Researcher: The target is a PASTA domain-containing protein from Streptomyces, possibly just one domain of it. The site spans several strands and their neighboring loops, and the binder is a 90-residue minibinder.

Target sequence: MSAILIGAAGCGLGDQDARSAPKPPPSPTAPFTKDAVANEVGAAADASGLPPGDDSTAGMPEGDWRTCVAPWMADAPAADAADGFAATVKALRKQGWKLTTSHAEQDVTFRTLTKRGWKVYARHYAMDGFGTEQPVSLTAVKNGCELPEEIKGDFQDTL

Starting binder: NNEVPITEEHLKTINEYIKELKELYAELEELKKKNIGALILILEFFRMIKRMIKALREAIKKGRVDPEVLKKAKRRINLFKKNIEKMKAQ

This is the structural model for those sequences.
Amino acid sequence: MSAILIGAAGCGLGDQDARSAPKPPPSPTAPFTKDAVANEVGAAADASGLPPGDDSTAGMPEGDWRTCVAPWMADAPAADAADGFAATVKALRKQGWKLTTSHAEQDVTFRTLTKRGWKVYARHYAMDGFGTEQPVSLTAVKNGCELPEEIKGDFQDTL
Amino acid sequence: NNEVPITEEHLKTINEYIKELKELYAELEELKKKNIGALILILEFFRMIKRMIKALREAIKKGRVDPEVLKKAKRRINLFKKNIEKMKAQ
């Protein structure tokens, strides 16, 4: 009896290209995952002239929350930041995000947008007179996400 | 641009604000260690504080300042203090 023949029958399925398999095509019925949300936010920001965002969770707690939080933050040139932020919000609305909060307090502009159980907390810190770059934040959180203690207080419509 | 030559009073104010910003940075470092529920906001505040200190130091080096920037710095420092008190109350 040769167990080797049985084992050898299973070896032919692997190939060198498995890790580079094509992504499934986008569709309206596809899951609205963190990666899909991050791609929509990043594409809207890029199309609006904002620089590439930092979407890293490095230095934050490990855990399942990483599937339901999509961070995004950039330092935008001051000459472009306000217009780029406004254009990003507009682009997100064209992609089906609903604007639910529009508020400004001193030098901070807040926008909150929702889509398919996700919320983007958009903030622009004008900081005129404090250099040539202004922070923009477009962090998304899934409704009902169990957030670690370290970030529970981060997601708010005002300061 | 509304920059004016720095007076002695401006220099005193700028140095006071730089000192206050450094103290707030240190407070935020301590709050970060205690995991008080505002980690991303603390990191954003670090970016803002560093930028404010750099701009205030550049004003000293240049010998010129926009008085509206000093008003904005005072307001932002007060907002940092308010937010730090909120963080401590959690």

Modeller: All structures and effects here come from computation rather than experiment.

Researcher: What do the binder mutations L41->A and R51->E do?

Modeller: Predicted affinity falls. Both sit in helix 2. A41 keeps its backbone hydrogen bond to target D154 but loses leucine's packing on D154 and L159. R51 forms salt bridges with target D75 and E133, whereas E51 touches M127 and brings a negative charge near E133. Lost packing and repulsion could both contribute. The starting design remains the baseline.

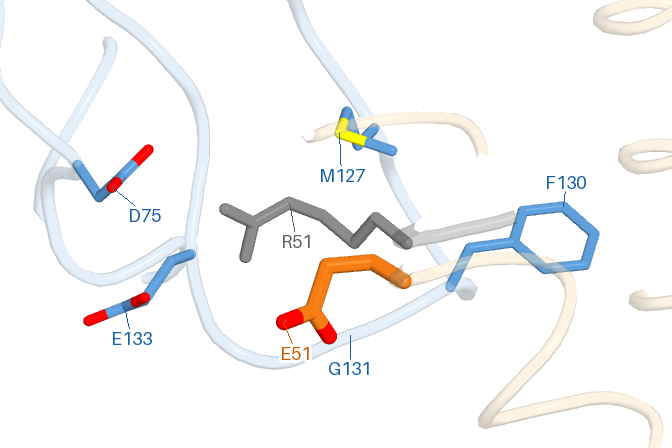
R51->E near target D75, M127 and E133, with the old side chain gray, the new one orange and target residues blue. Throughout, dashed lines are the polar contacts of just the one model drawn; the text goes by what most predictions agree on, which may be fewer bonds.

Researcher: What about A38->I with V69->W?

Modeller: The modelled interaction gets much weaker, so neither is kept. In the baseline, loop residue A38 makes a backbone hydrogen bond with target E150, and V69 in helix 3 rests on target G129 and F130. Tryptophan may be too bulky there, but the variant has no reliable placement from which to judge.

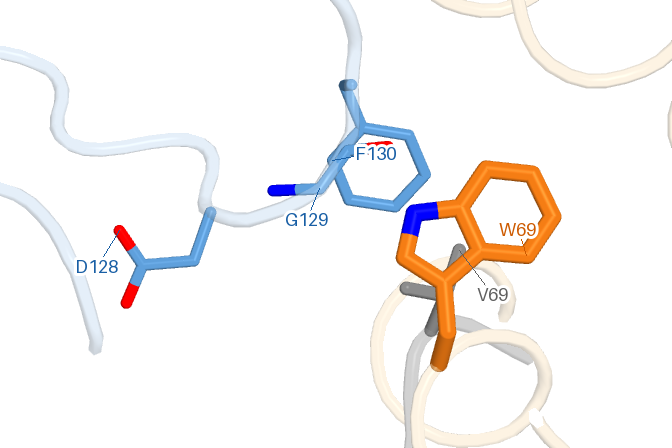
V69->W beside target D128, G129 and F130.

Researcher: And M52->Q with V69->A?

Modeller: That pair is computed to be strongly unfavorable and is dropped. M52 in helix 2 lies against target M127 and F130, and V69 also touches F130. A more polar side chain and a smaller one might erode this hydrophobic patch, although the binder's position is too uncertain to confirm it.

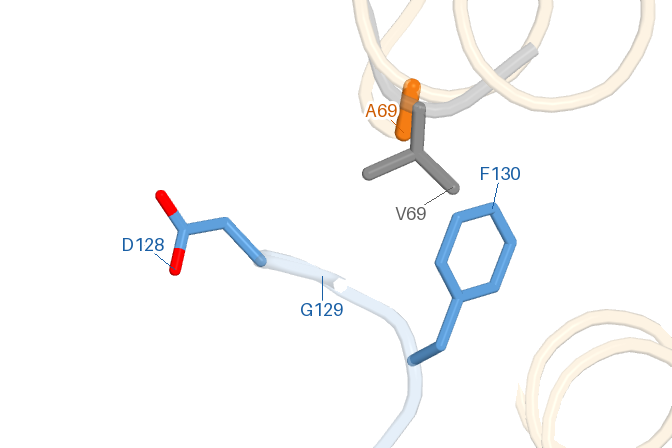
V69->A near target G129 and F130, with the variant laid onto the earlier design's pose.

Researcher: How do L39->G and M48->A fare?

Modeller: Predicted affinity is much lower, and the baseline stands. L39, early in helix 2, contacts target M60, E150 and I151, with backbone hydrogen bonds to E150 and D154. Glycine loses those bonds and only grazes I151 and D154, perhaps because its flexibility loosens the helix end. Further along, A48 retains target M127 but loses Y125.

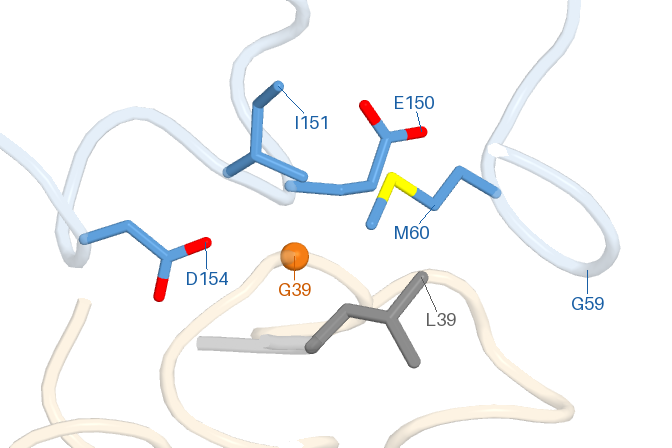
L39->G among target M60, E150, I151 and D154.

Researcher: What happens with N35->G and E44->Y?

Modeller: Predicted affinity falls sharply, so both are discarded. Loop residue N35 leans on target E150. E44 in helix 2 contacts target M73, forms a salt bridge with R123 and hydrogen bonds to Y125 and S137. An uncharged tyrosine could not replace that salt bridge, though no dependable model of the complex shows what it does instead.

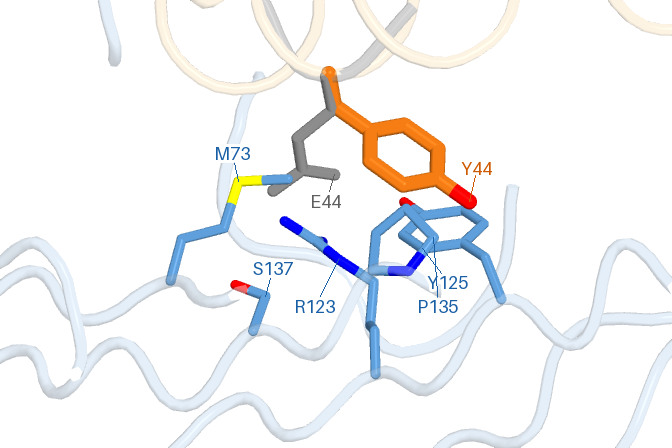
E44->Y near target R123, Y125 and S137, with the variant laid onto the earlier design's pose.

Researcher: And N35->Y with A73->E?

Modeller: The modelled interaction is far weaker, and the baseline is unchanged. Tyrosine adds bulk beside target E150, while glutamate puts a charge in helix 3 where alanine meets the ring of target F130. Either could be costly, but the variant's placement is unresolved.

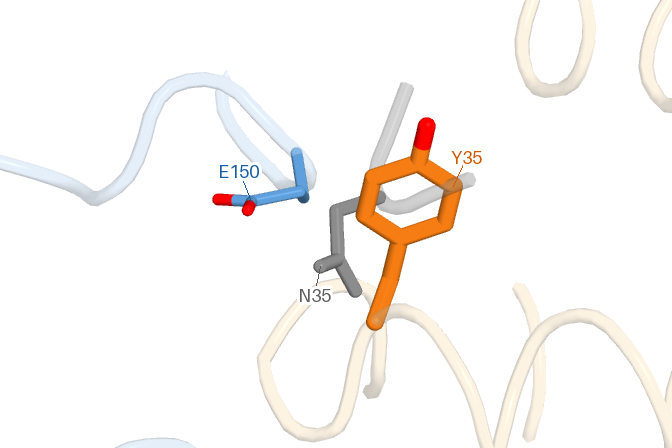
N35->Y beside target E150.

Researcher: What does a step with A38->R and L43->Q give?

Modeller: Predicted affinity rises substantially, making this the new baseline. R38 keeps the backbone bond to target E150, adds a salt bridge with D154, and both touches G153 and hydrogen bonds to its backbone. Q43 in helix 2, like the leucine it replaces, has no steady target contact. Arginine's fit to this acidic loop is the likelier explanation, although it lies near positively charged target R123, and binder E44 loses its links to R123 and Y125 in this model.

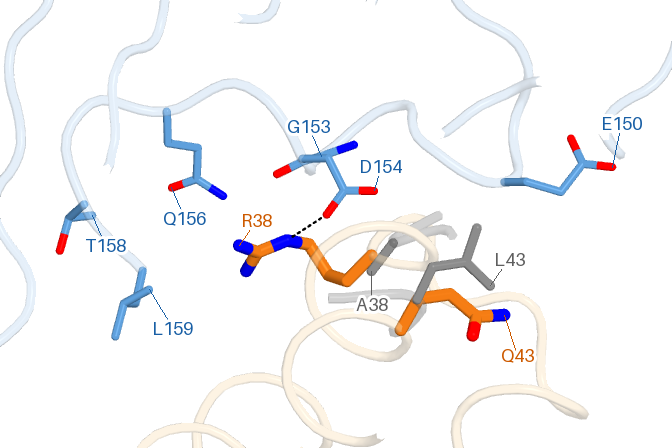
A38->R and L43->Q, with target E150, G153 and D154.

Researcher: From there, what about R38->T and R75->Y?

Modeller: They are computed to be highly unfavorable, and neither is retained. T38 loses the salt bridge to target D154 and the hydrogen bond to G153. In helix 3, Y75 packs against target Q106 and hydrogen bonds to it, replacing a bond from the binder's backbone. Binder E44 regains its polar links, so the decline suggests that R38 matters, without isolating it.

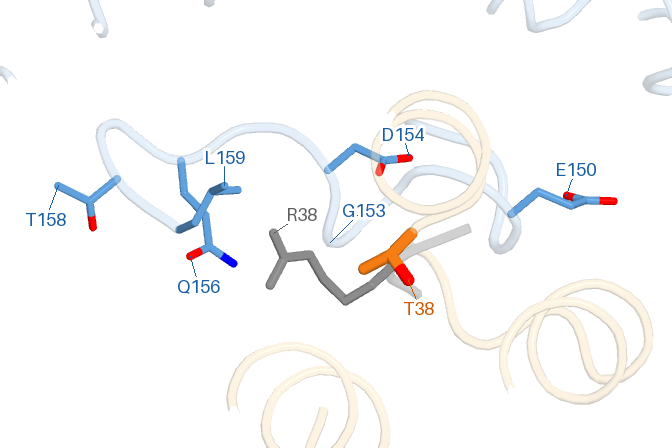
R38->T near target E150, G153 and D154.

Researcher: How about T7->S with R51->I?

Modeller: The modelled interaction gets stronger, and both enter the baseline. Loop position 7 has no lasting target contact with either residue. I51 gives up the salt bridge to target D75 but nestles against M127, E133 and P135, while binder R47 gains a salt bridge with target D54. Given the earlier glutamate, I infer that position 51 suits nonpolar packing and that a charge is dispensable there.

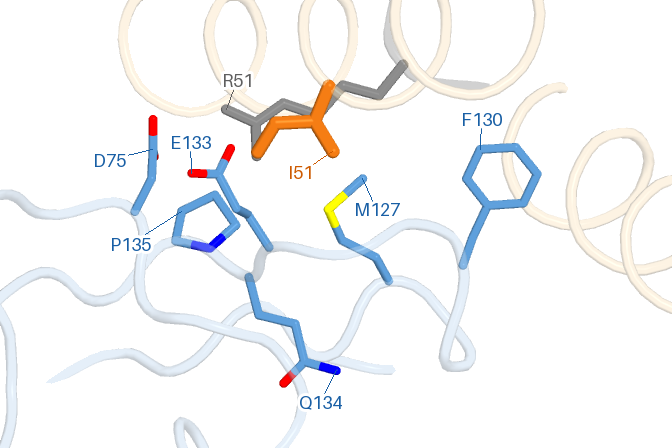
R51->I among target D75, M127, E133 and P135.

Researcher: What comes of G37->F and R47->Y?

Modeller: Predicted affinity is far lower, so the baseline holds. In the loop, F37 touches target E149 and keeps the backbone bond to G153, but loses the one to D154. In helix 2, Y47 still contacts target M73 and D75, but loses P135 and the salt bridges to D54 and D75. The rings apparently cannot make up for those polar links.

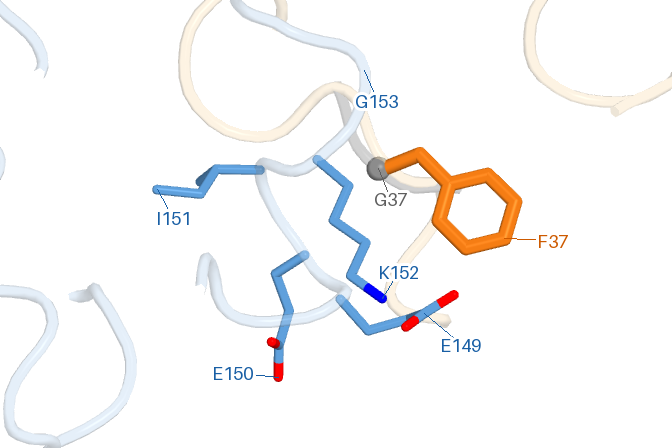
G37->F beside target E149, E150 and G153.

Researcher: And L39->V with F45->W?

Modeller: Predicted affinity is about the same, and neither is adopted. V39 loses target M60 and I151 but, unlike glycine, preserves the backbone bonds to E150 and D154. Those bonds may matter more than side-chain reach. At position 45 in helix 2, either ring only brushes target Y125 and L159.

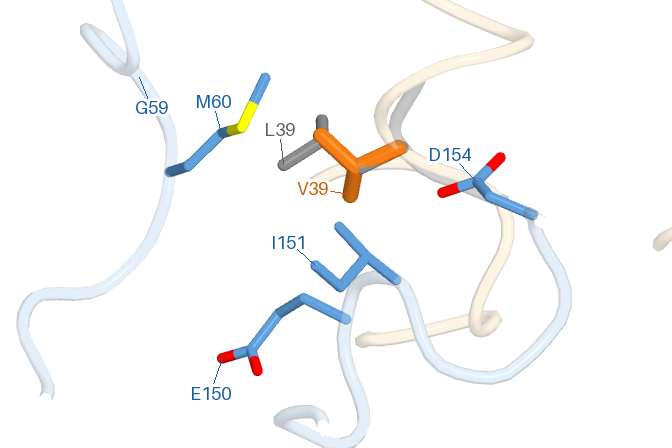
L39->V near target M60, E150, I151 and D154.

Researcher: What do E44->D and K86->R change?

Modeller: The modelled interaction holds roughly steady, as does the baseline. There, E44 again reaches target R123, Y125 and S137. The shorter aspartate keeps M73 and Y125 but loses R123 and S137. In helix 3, R86 swaps a hydrogen bond to the backbone of target L159 for a salt bridge with E105. The changes may offset each other.

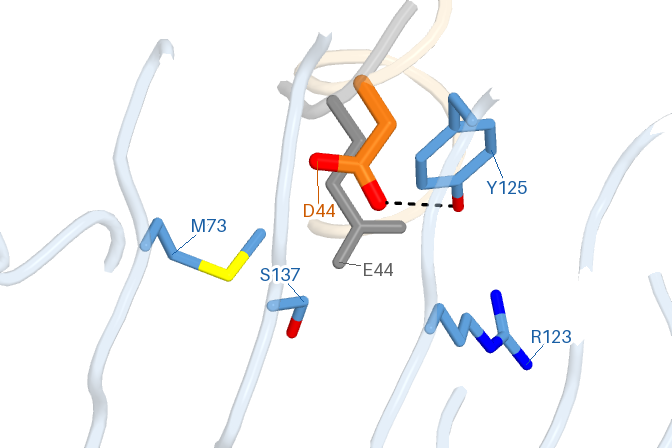
E44->D near target M73, R123, Y125 and S137.

Researcher: What about N35->G with R76->F?

Modeller: That step is computed to be roughly neutral and is not carried forward. G35 loses most of asparagine's contact with target E149 and E150. F76 in helix 3 exchanges a hydrogen bond to target Q106 and a salt bridge to D107 for packing across D107, M127 and F130. Since G35 is tolerated here, E44->Y looks the likelier cause of the earlier decline, though the baseline differs.

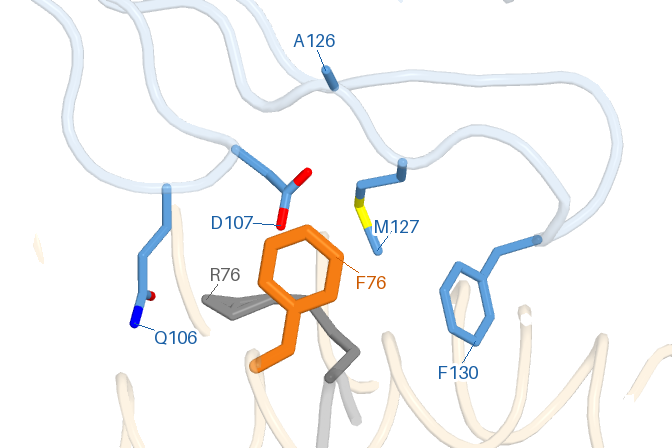
R76->F among target Q106, D107, M127 and F130.

Researcher: And L79->F with N83->Q?

Modeller: Predicted affinity falls, so both are set aside. In helix 3, L79 touches target Q106 and N83 hydrogen bonds to it. Both larger replacements contact target L159 instead. Binder R76 also loses its bond to Q106, and binder L41 and K86 lose L159. The rearrangement seems to cost more than it supplies.

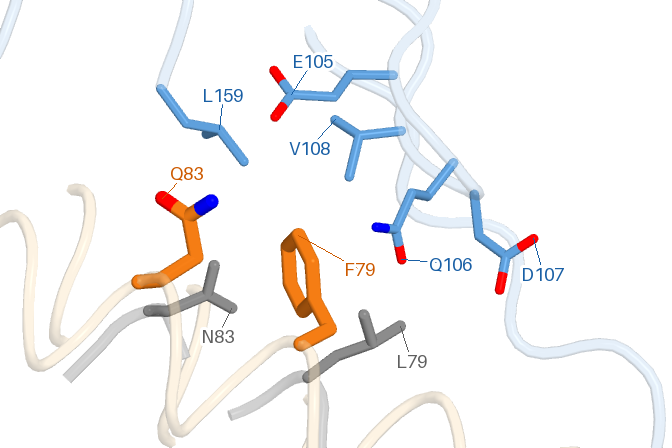
L79->F and N83->Q near target Q106 and L159.

Researcher: How does M48->A combine with R76->F?

Modeller: Predicted affinity is higher, and this becomes the baseline. A48 keeps target M127 but releases Y125 and P135. F76 replaces arginine's polar links with packing on target D107, Y125, A126 and M127. Trimming methionine plausibly lets the ring reach Y125, which it does not contact when M48 is present. Neither mutation improves the prediction with its earlier partner, so the benefit may depend on the pairing.

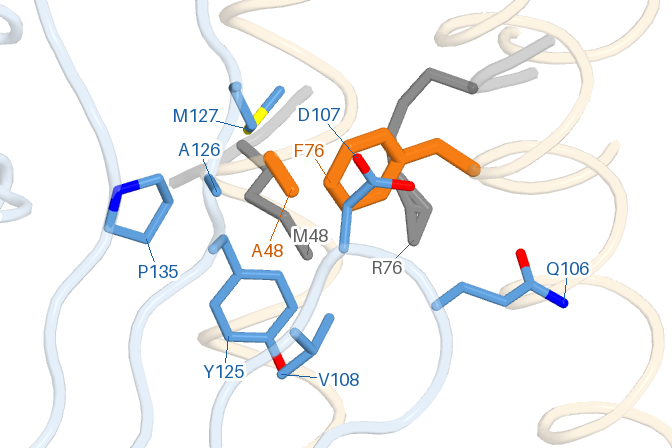
R76->F and M48->A around target D107, Y125, A126 and M127.

Researcher: What do G37->K and K72->R do?

Modeller: Predicted affinity barely moves, so the baseline stays. K37 preserves the backbone bonds to target G153 and D154. In helix 3, R72 keeps the salt bridge to target D107 and the contact with F130. It loses the D128 salt bridge, gains M127 and shifts a hydrogen bond from the backbone of A126 to that of D128. Either positive side chain seems to serve.

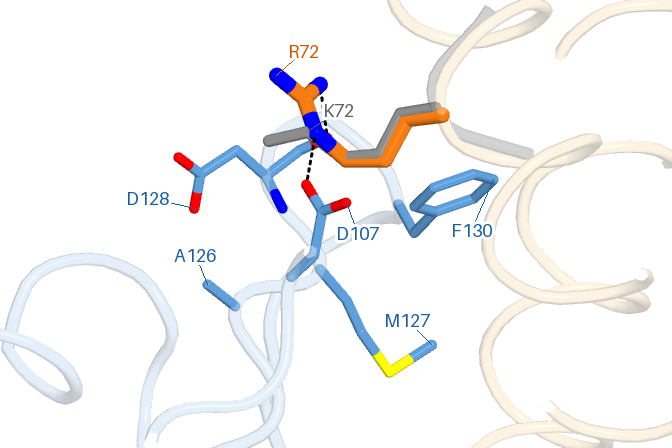
K72->R near target D107, M127, D128 and F130.

Researcher: And L41->Y with F45->V?

Modeller: The modelled interaction is essentially unchanged, and neither is kept. Y41 retains leucine's backbone bond to target D154 and its packing on L159. F45 rests on target Y125 and L159 in this baseline, while valine only skims Y125, suggesting that the ring contributes little.

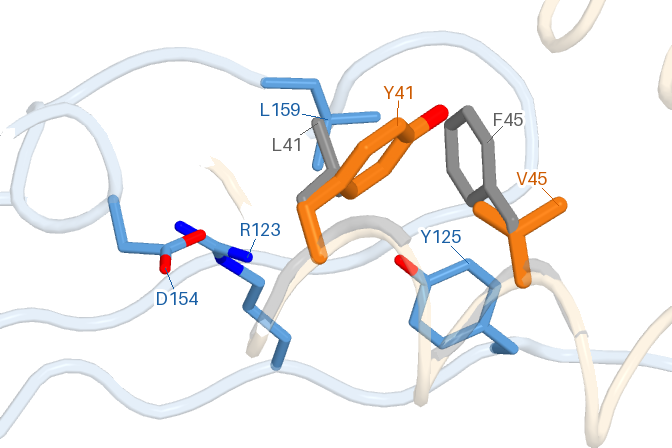
L41->Y and F45->V near target Y125, D154 and L159.

Researcher: Which design is best overall?

Modeller: The one carrying T7->S, A38->R, L43->Q, M48->A, R51->I and R76->F. Its predicted affinity is far higher than the starting design's, and its interface is modelled with confidence.

Final binder: NNEVPISEEHLKTINEYIKELKELYAELEELKKKNIGRLILIQEFFRAIKIMIKALREAIKKGRVDPEVLKKAKRFINLFKKNIEKMKAQ

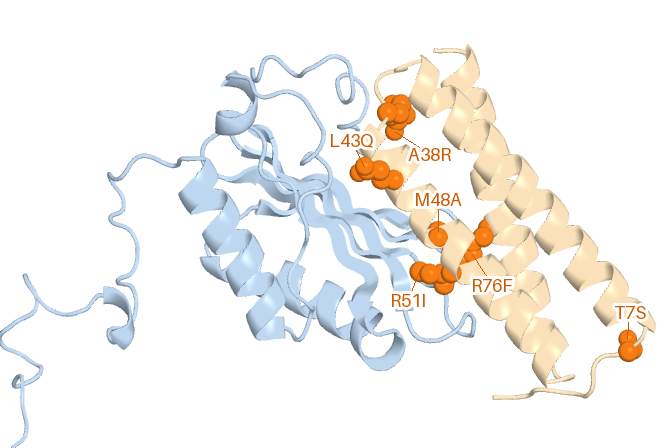
The whole final complex, with the target pale blue, the binder pale orange and side chains that differ from the start as orange spheres.

Researcher: So what does this target want from a binder?

Modeller: With the caution that every mutation comes paired, the predictions favor backbone hydrogen bonds from binder positions 37 to 41 to the target loop around E150 and D154. That segment suits arginine at 38, leucine or valine at 39, and a sizeable side chain at 41. They also favor an acid at binder 44 facing target R123 and Y125, arginine at 47 for target D54 and D75, and a positive residue at 72 for target D107.

Around target M127 and F130, they favor nonpolar packing from binder I51, M52, V69 and A73, with F76 accompanied by a small A48. They caution against polar substitutions in that patch, glycine at 39, and rings at 37, 44, 47 or 69. Enlarging binder 79 and 83 together is also disfavored, while position 45 appears forgiving.